# Nanobody mutants against an Actinomycetes 2'-5' RNA ligase

The target is a 2'-5' RNA ligase from Actinomycetes.

Target sequence: MRRHLSIALRGPAAEPLERLRQVWDPRMADVVPAHVTLVYPEETLDESLLLERAESRFGEQPPFRLSLGGVFAMDGGVFVRVLDVDGAWAGLRRLLLAPPMVPVDFPPHVTIAHPRTSAQGARCHAALAGRELAGEFRVKEIQFTETGAGSFSVLRQFCLGSARTVSGGADRLQGRFLQ

Starting nanobody, numbered sequentially along the chain: EVQLVESGGGLVQAGGSLRLFCAASGFTFPSYSMAWLRQAPGKRREWVADINIFGVPNYADSVKDRFTISRDNAKNTVSLQMNSLKPEDTAIYFCARRGGFSQRFIAVDEEDYDYWGQGTQVTVSS

In silico complex, binder last:
């Protein structure tokens, strides 16, 4: 089982992307919706620390923008570039993956066809080469996910910008709880 | 057919330099991450360096600052510039293509490579 911090791409802007994923990698698309990975399990030496950092940082992070770009092939798979419009994807990675974590340098992207689940990478790339996909996404939440054995589950969800406005008082826990 | 052919190995004195080359054919080379691994006598194969499709290199701690991996997508070649060579760098050096059968998206284990060259010997004398 593999665990990621992940950004789900939702709404009407994701529909063309999900159609491509269903054509070229139905095995993956039937299990995992379109997403941009924020943190890979290989970068996570200490999961408890990662989640502690996530709890600390995501509530203070304003919702931010990601947009789609060009199709590219990599290592037998086909992907779409993602523009980190506000720099927040990279900024969160720096905070989350500070030592002792082991960050790996990669650009943000969305998978259309992965070589582990689809043998169609070459045909997919031939069909889609040179395309620029359109779509902008307002990221309002980040998920901690688990995948493996043909299953996908969201273990935790973090709402962005959900931290209380600083008011100088102890208003957080009387009669109501905040996430 | 995928082929990877290494060259440039040889005998060199400690402190010297060598440049290894890997000629690739039979696949869309610019779309694959490439790596150098090495195997010393009696030891397990060791990852040395890789370079992704964007030209971003990554190095094992034992060779960082001494070795430089690069790629030429126009010529379908990967090279490894090896400076300040030490006797412990003595090994057969293999060029490898990153494969898609691993469960890891980002990894450096032998299992992440689907095609290998025959290797080129590097011998560093003291």

All structures and binding effects are computed rather than measured, and may be mistaken.

## CDR3 and its neighboring loops

The predicted effect of Phe101Gln on binding is positive. In the binder's CDR3, Phe101 has no stable partner, whereas Gln101 hydrogen-bonds to the backbone of target Pro115 and, through its own backbone, to target Arg116. An amide probably suits this loop because it can pair with main-chain groups as a phenyl ring cannot. This mutant becomes the current lead.

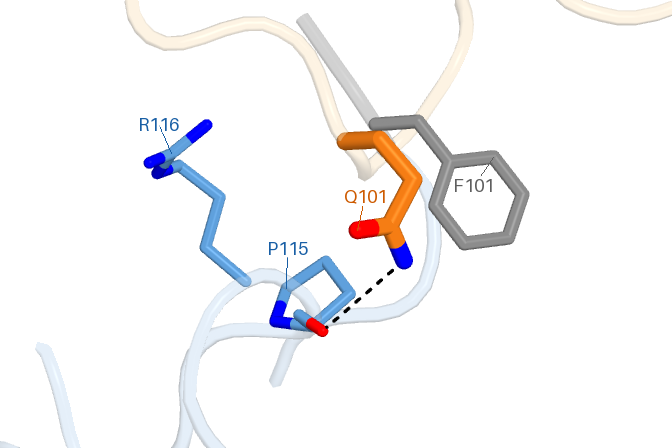
Phe101Gln beside target Pro115 and Arg116, with the old side chain gray, the new one orange and target residues blue. Throughout, dashed lines are the polar contacts of just the one model drawn; only those that persist from model to model count as bonds in the text.

The binder with Tyr32Gly/Gln101Phe/Ile106Asn is a far weaker predicted hit than the current lead. The swaps remove the Tyr32 ring from target Asp75 and Gly76, the Gln101 amide from target Pro115, and the Ile106 side chain from target Glu42, Glu43 and Val104. The mutant cannot be placed reliably, and the three losses cannot be separated.

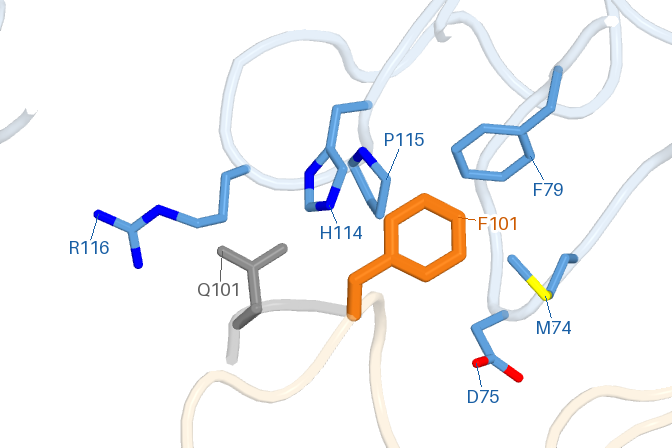
Gln101Phe, overlaid on the earlier pose, near target His114, Pro115 and Arg116.

Asn52Asp is predicted to destabilize the complex greatly. In CDR2, Asn52 only grazes target Asp105, and Asp52 only grazes target Pro107, while binder Phe54 gains packing against target Arg81. These contacts do not explain so large a loss, though repulsion between the new carboxylate and target Asp105 is plausible.

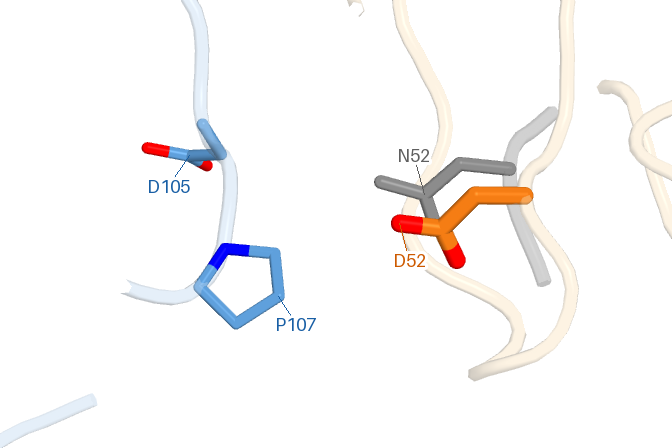
Asn52Asp with target Asp105 and Pro107.

With Ser31His/Asn52His/Ile106Met, the binder is expected to hold the target far more loosely. In the current lead, Ser31 of CDR1 rests on target Ala73 and shares a backbone hydrogen bond with target Asp75. The histidines add bulk there and near target Asp105, while methionine replaces a branched side chain with a flexible one. No dependable bound structure emerges to show which change matters.

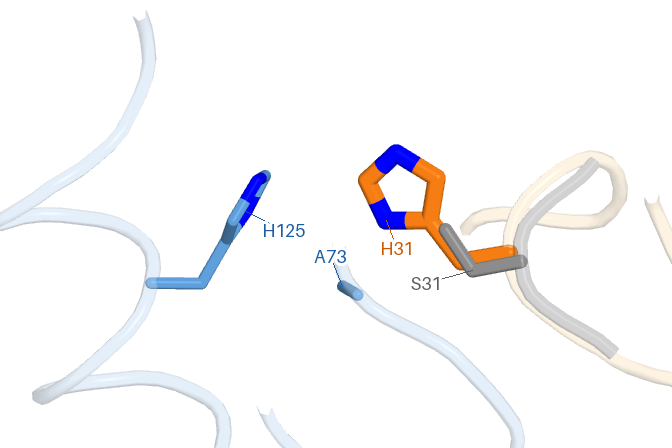
Ser31His with target Ala73 and His125.

## The hydrophobic stretch of CDR3

The computed effect of Ile106Pro on binding is negative. Binder Ile106 lies against target Glu42, Glu43 and Val104, but Pro106 keeps no lasting contact. Binder Phe105 picks up target Val104, apparently without making up the difference. Proline's shorter reach or constrained backbone may be responsible.

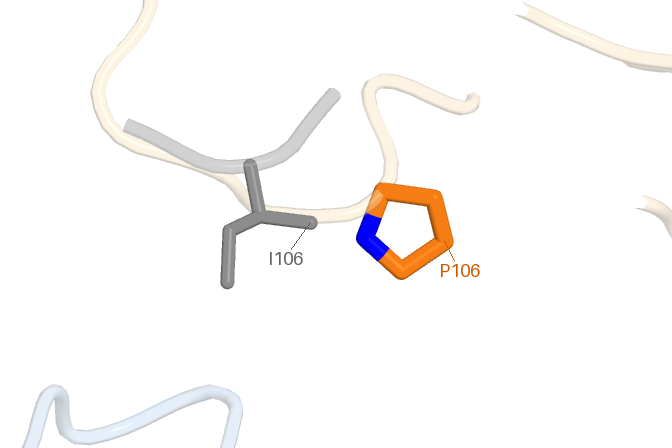
Ile106Pro, with the earlier binder overlaid on the new pose.

The Phe105Ser mutant is a weaker predicted hit than the current lead. Binder Phe105 sits among target Tyr40, Met74, Phe106 and His109, of which serine retains only Tyr40. A salt bridge gained between binder Arg98 and target Asp75 does not compensate. A small polar side chain probably leaves this largely hydrophobic patch poorly covered.

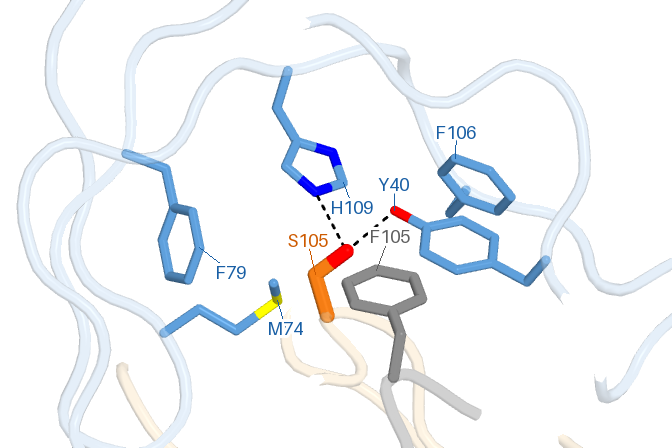
Phe105Ser among target Tyr40, Met74, Phe106 and His109.

## CDR1 and the surrounding contacts

In the model, Ser31Arg/Gln101Trp/Arg104Tyr strongly destabilizes the complex. The swaps put a long cation beside target Ala73, replace the amide that bonds to target Pro115, and remove the positive charge lying against target Glu42. Crowding and lost polar pairing could both contribute, but the mutant's position on the target is too uncertain to tell.

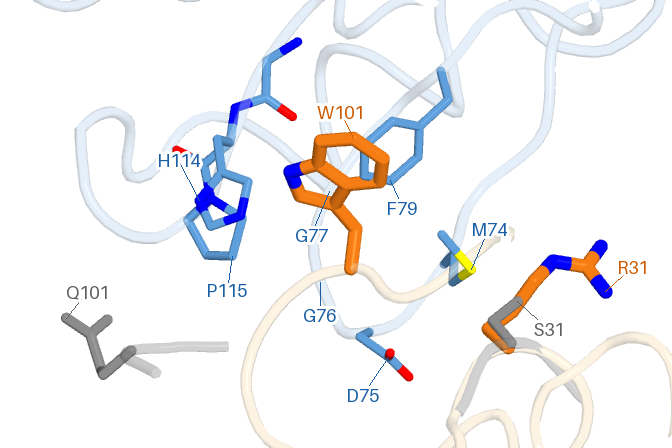
Ser31Arg/Gln101Trp, overlaid on the earlier pose, near target Asp75, Gly76, His114 and Pro115.

As for Tyr32Leu, predicted binding is far looser. Binder Tyr32 covers target Asp75 and Gly76, and with leucine alone in its place the nanobody has no well-defined binding mode. Glycine leaves the target backbone accessible, so a flat ring may fit there in a way that a branched aliphatic group does not.

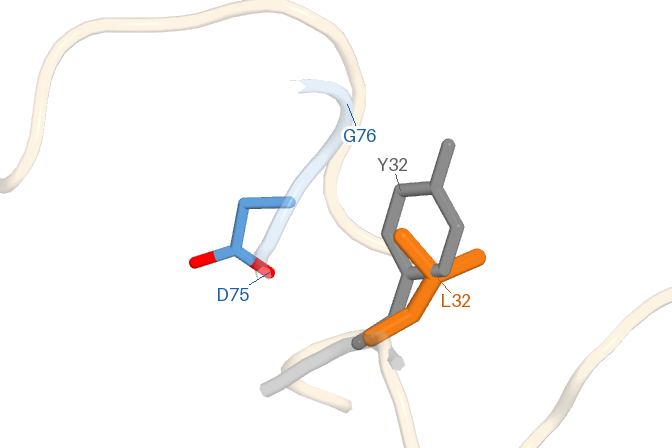
Tyr32Leu beside target Asp75 and Gly76.

The predicted effect of Ser31Pro/Phe54Leu/Gln103Trp is strongly negative. Proline constrains a backbone that hydrogen-bonds to target Asp75, and leucine removes the ring resting on target Phe72, Met74 and Pro107. Tryptophan enlarges binder residue 103, which touches target Arg116 and bonds through its backbone to target Arg2. The new contacts are unresolved, and no single swap can be blamed.

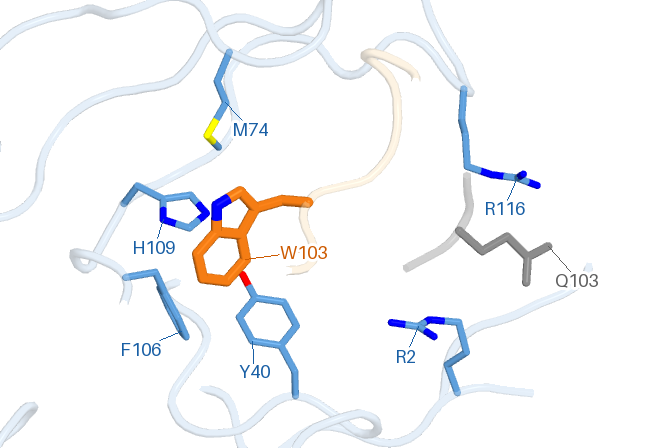
Gln103Trp, overlaid on the earlier pose, near target Arg2, Tyr40 and Arg116.

The binder carrying Ser31Phe/Tyr32Pro/Phe105Leu is modelled as a much weaker hit. It alters both CDR1 residues that lie along target Ala73, Asp75 and Gly76, and trims the CDR3 side chain facing target Tyr40. No trustworthy complex results. Losing binder Tyr32 may be enough, given Tyr32Leu, so little follows about leucine at position 105.

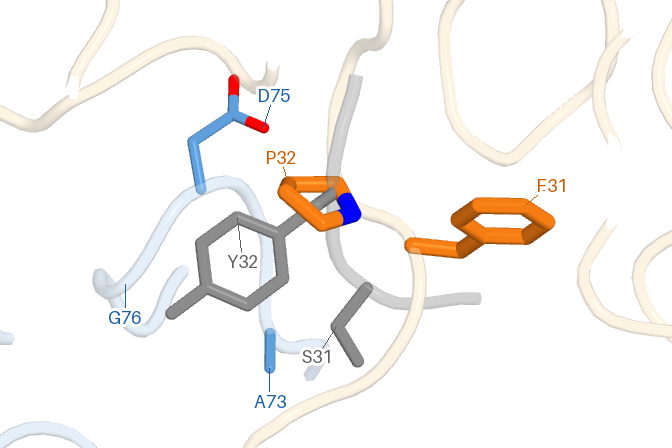
Ser31Phe/Tyr32Pro, overlaid on the earlier pose, beside target Ala73, Asp75 and Gly76.

Tyr32Asp is expected to destabilize the complex severely. The ring on target Asp75 and Gly76 gives way to a short carboxylate, and the binder finds no settled orientation. Repulsion from target Asp75 may contribute, but uncharged leucine also fares badly, which points to loss of tyrosine's packing as the shared cause.

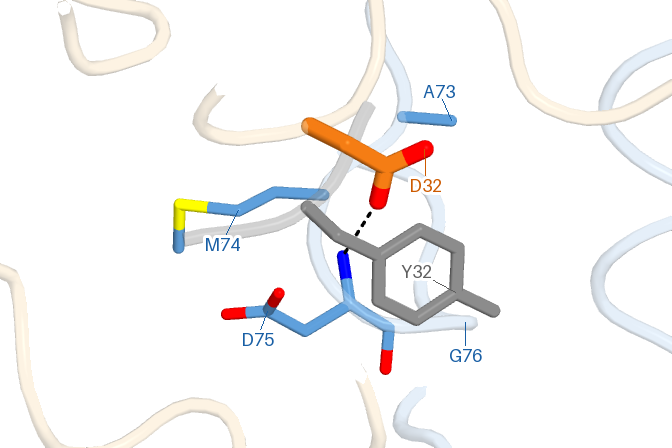
Tyr32Asp with target Ala73, Met74, Asp75 and Gly76.

With Tyr32Ser/Ser33Arg/Arg104Asp, computed binding is much looser. Binder Ser33 hydrogen-bonds to target Asp75 through both backbone and hydroxyl, a close fit that arginine is unlikely to reproduce despite its complementary charge. The mutant also loses the Tyr32 ring and puts an acid at the position facing target Glu42. Without a credible structure, each explanation remains tentative.

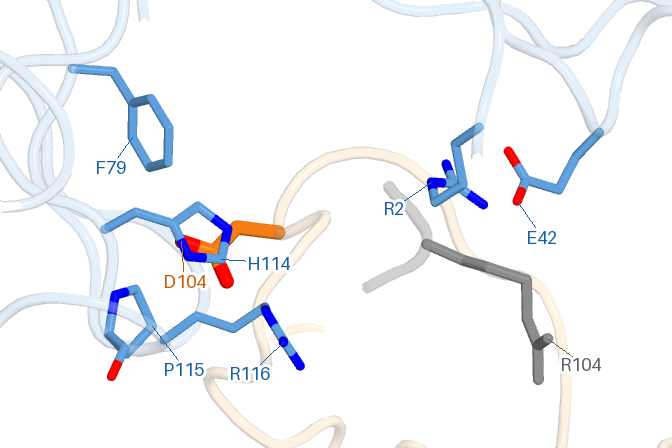
Arg104Asp, overlaid on the earlier pose, with target Arg2, Glu42 and Arg116.

## CDR2 and the CDR3 segment around position 105

The modelled effect of Ile53Leu/Gln103Thr/Phe105Ala on binding is strongly negative. Leucine reshapes the side chain that meets target Phe72 and Met74, threonine shortens the one against target Arg116, and alanine offers little to the patch around target Tyr40. Cumulative loss of packing is a reasonable inference, although the new contacts cannot be assigned.

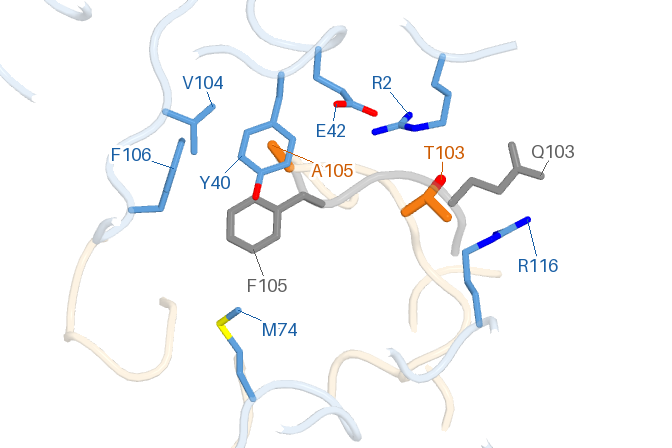
Gln103Thr/Phe105Ala with target Arg2, Tyr40, Met74 and Arg116.

The Tyr32Arg/Arg104Lys/Phe105Ser mutant is a far weaker predicted hit. Lysine preserves the charge next to target Glu42, but the binder loses its rings against target Gly76 and Tyr40, and its placement is uncertain. Phe105Ser is unfavorable alone, as are the single swaps at Tyr32, so the result says little about lysine. The current lead still carries only Phe101Gln.

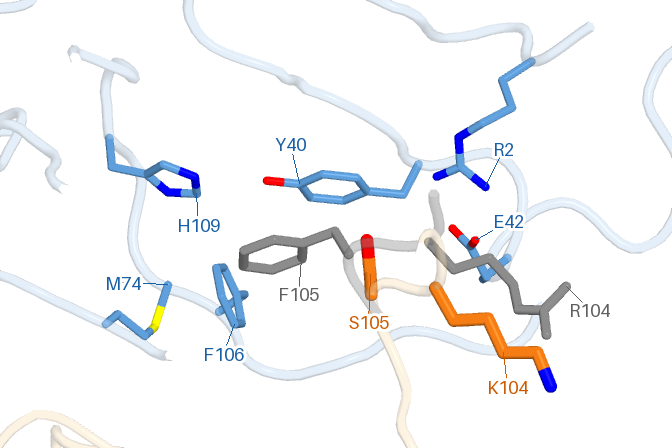
Arg104Lys/Phe105Ser with target Tyr40, Glu42, Met74 and Phe106.

Val56Asn/Asn58Met/Phe105Val is predicted to stabilize the complex greatly. In CDR2, Asn56 keeps valine's contact with target Asp105 and adds a hydrogen bond to that residue's backbone, to which binder Asn52 now also bonds. Binder Met58 lies against target Val104, which Asn58 only brushes.

In CDR3, Val105 gives up target Met74 and His109 but retains target Tyr40 and Phe106. It also gains packing against target Glu42 and Val104, and its backbone hydrogen-bonds to that glutamate. A compact hydrophobic side chain may let the loop settle differently while supplying nonpolar surface that serine lacks. No mutant isolates any of these swaps, so the credit belongs to the set, and all three enter the current lead.

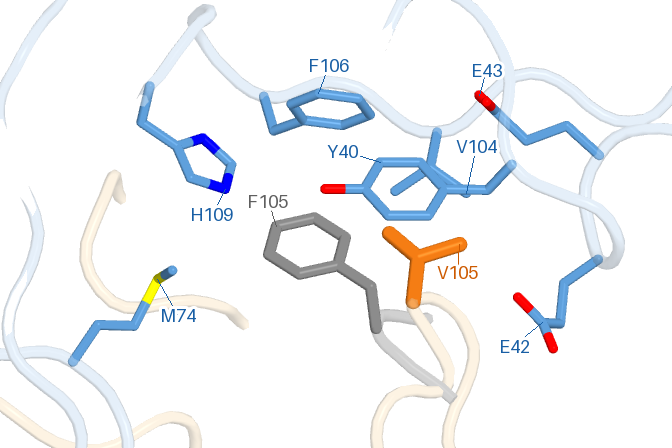
Phe105Val among target Tyr40, Glu42, Val104 and Phe106.

## The whole interface

The best design overall is Val56Asn/Asn58Met/Phe101Gln/Phe105Val. Its interface is modelled with confidence, and its predicted binding is far better than that of the starting nanobody.

Final sequence: EVQLVESGGGLVQAGGSLRLFCAASGFTFPSYSMAWLRQAPGKRREWVADINIFGNPMYADSVKDRFTISRDNAKNTVSLQMNSLKPEDTAIYFCARRGGQSQRVIAVDEEDYDYWGQGTQVTVSS

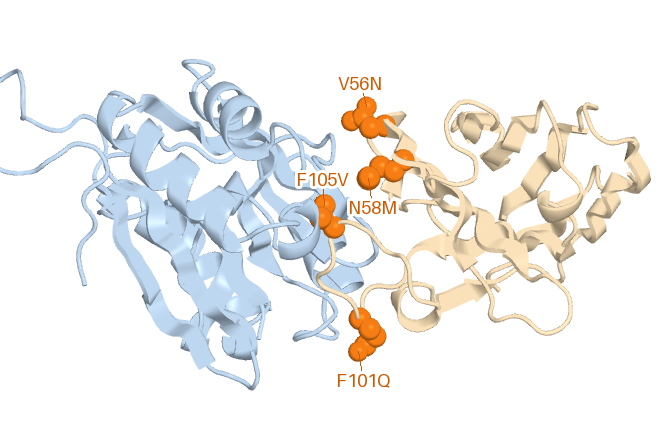
The final complex, with the target pale blue, the binder pale orange and side chains that differ from the start as orange spheres.

In CDR1, the predictions favor keeping Ser31, Tyr32 and Ser33, a ring between small hydrogen-bonding residues, around target Asp75. In CDR2, they favor hydrophobic Ile53 and Phe54 against target Phe72 and Met74, neutral amides at binder positions 52 and 56 toward the backbone of target Asp105, and binder Met58 on target Val104.

In CDR3, they favor hydrophobic side chains at positions 105 and 106, with valine and isoleucine doing best alongside the CDR2 swaps. Binder Gly100 and Gln103 hold target Arg116, and binder Arg104 meets target Glu42. Glutamine is preferred to phenylalanine at binder position 101, although its hydrogen bonds do not persist in the final model.

Single swaps argue most directly against replacing binder Tyr32 and against aspartate at binder position 52, serine at 105 or proline at 106. Preferences at positions changed only in combination, or never changed, are less certain.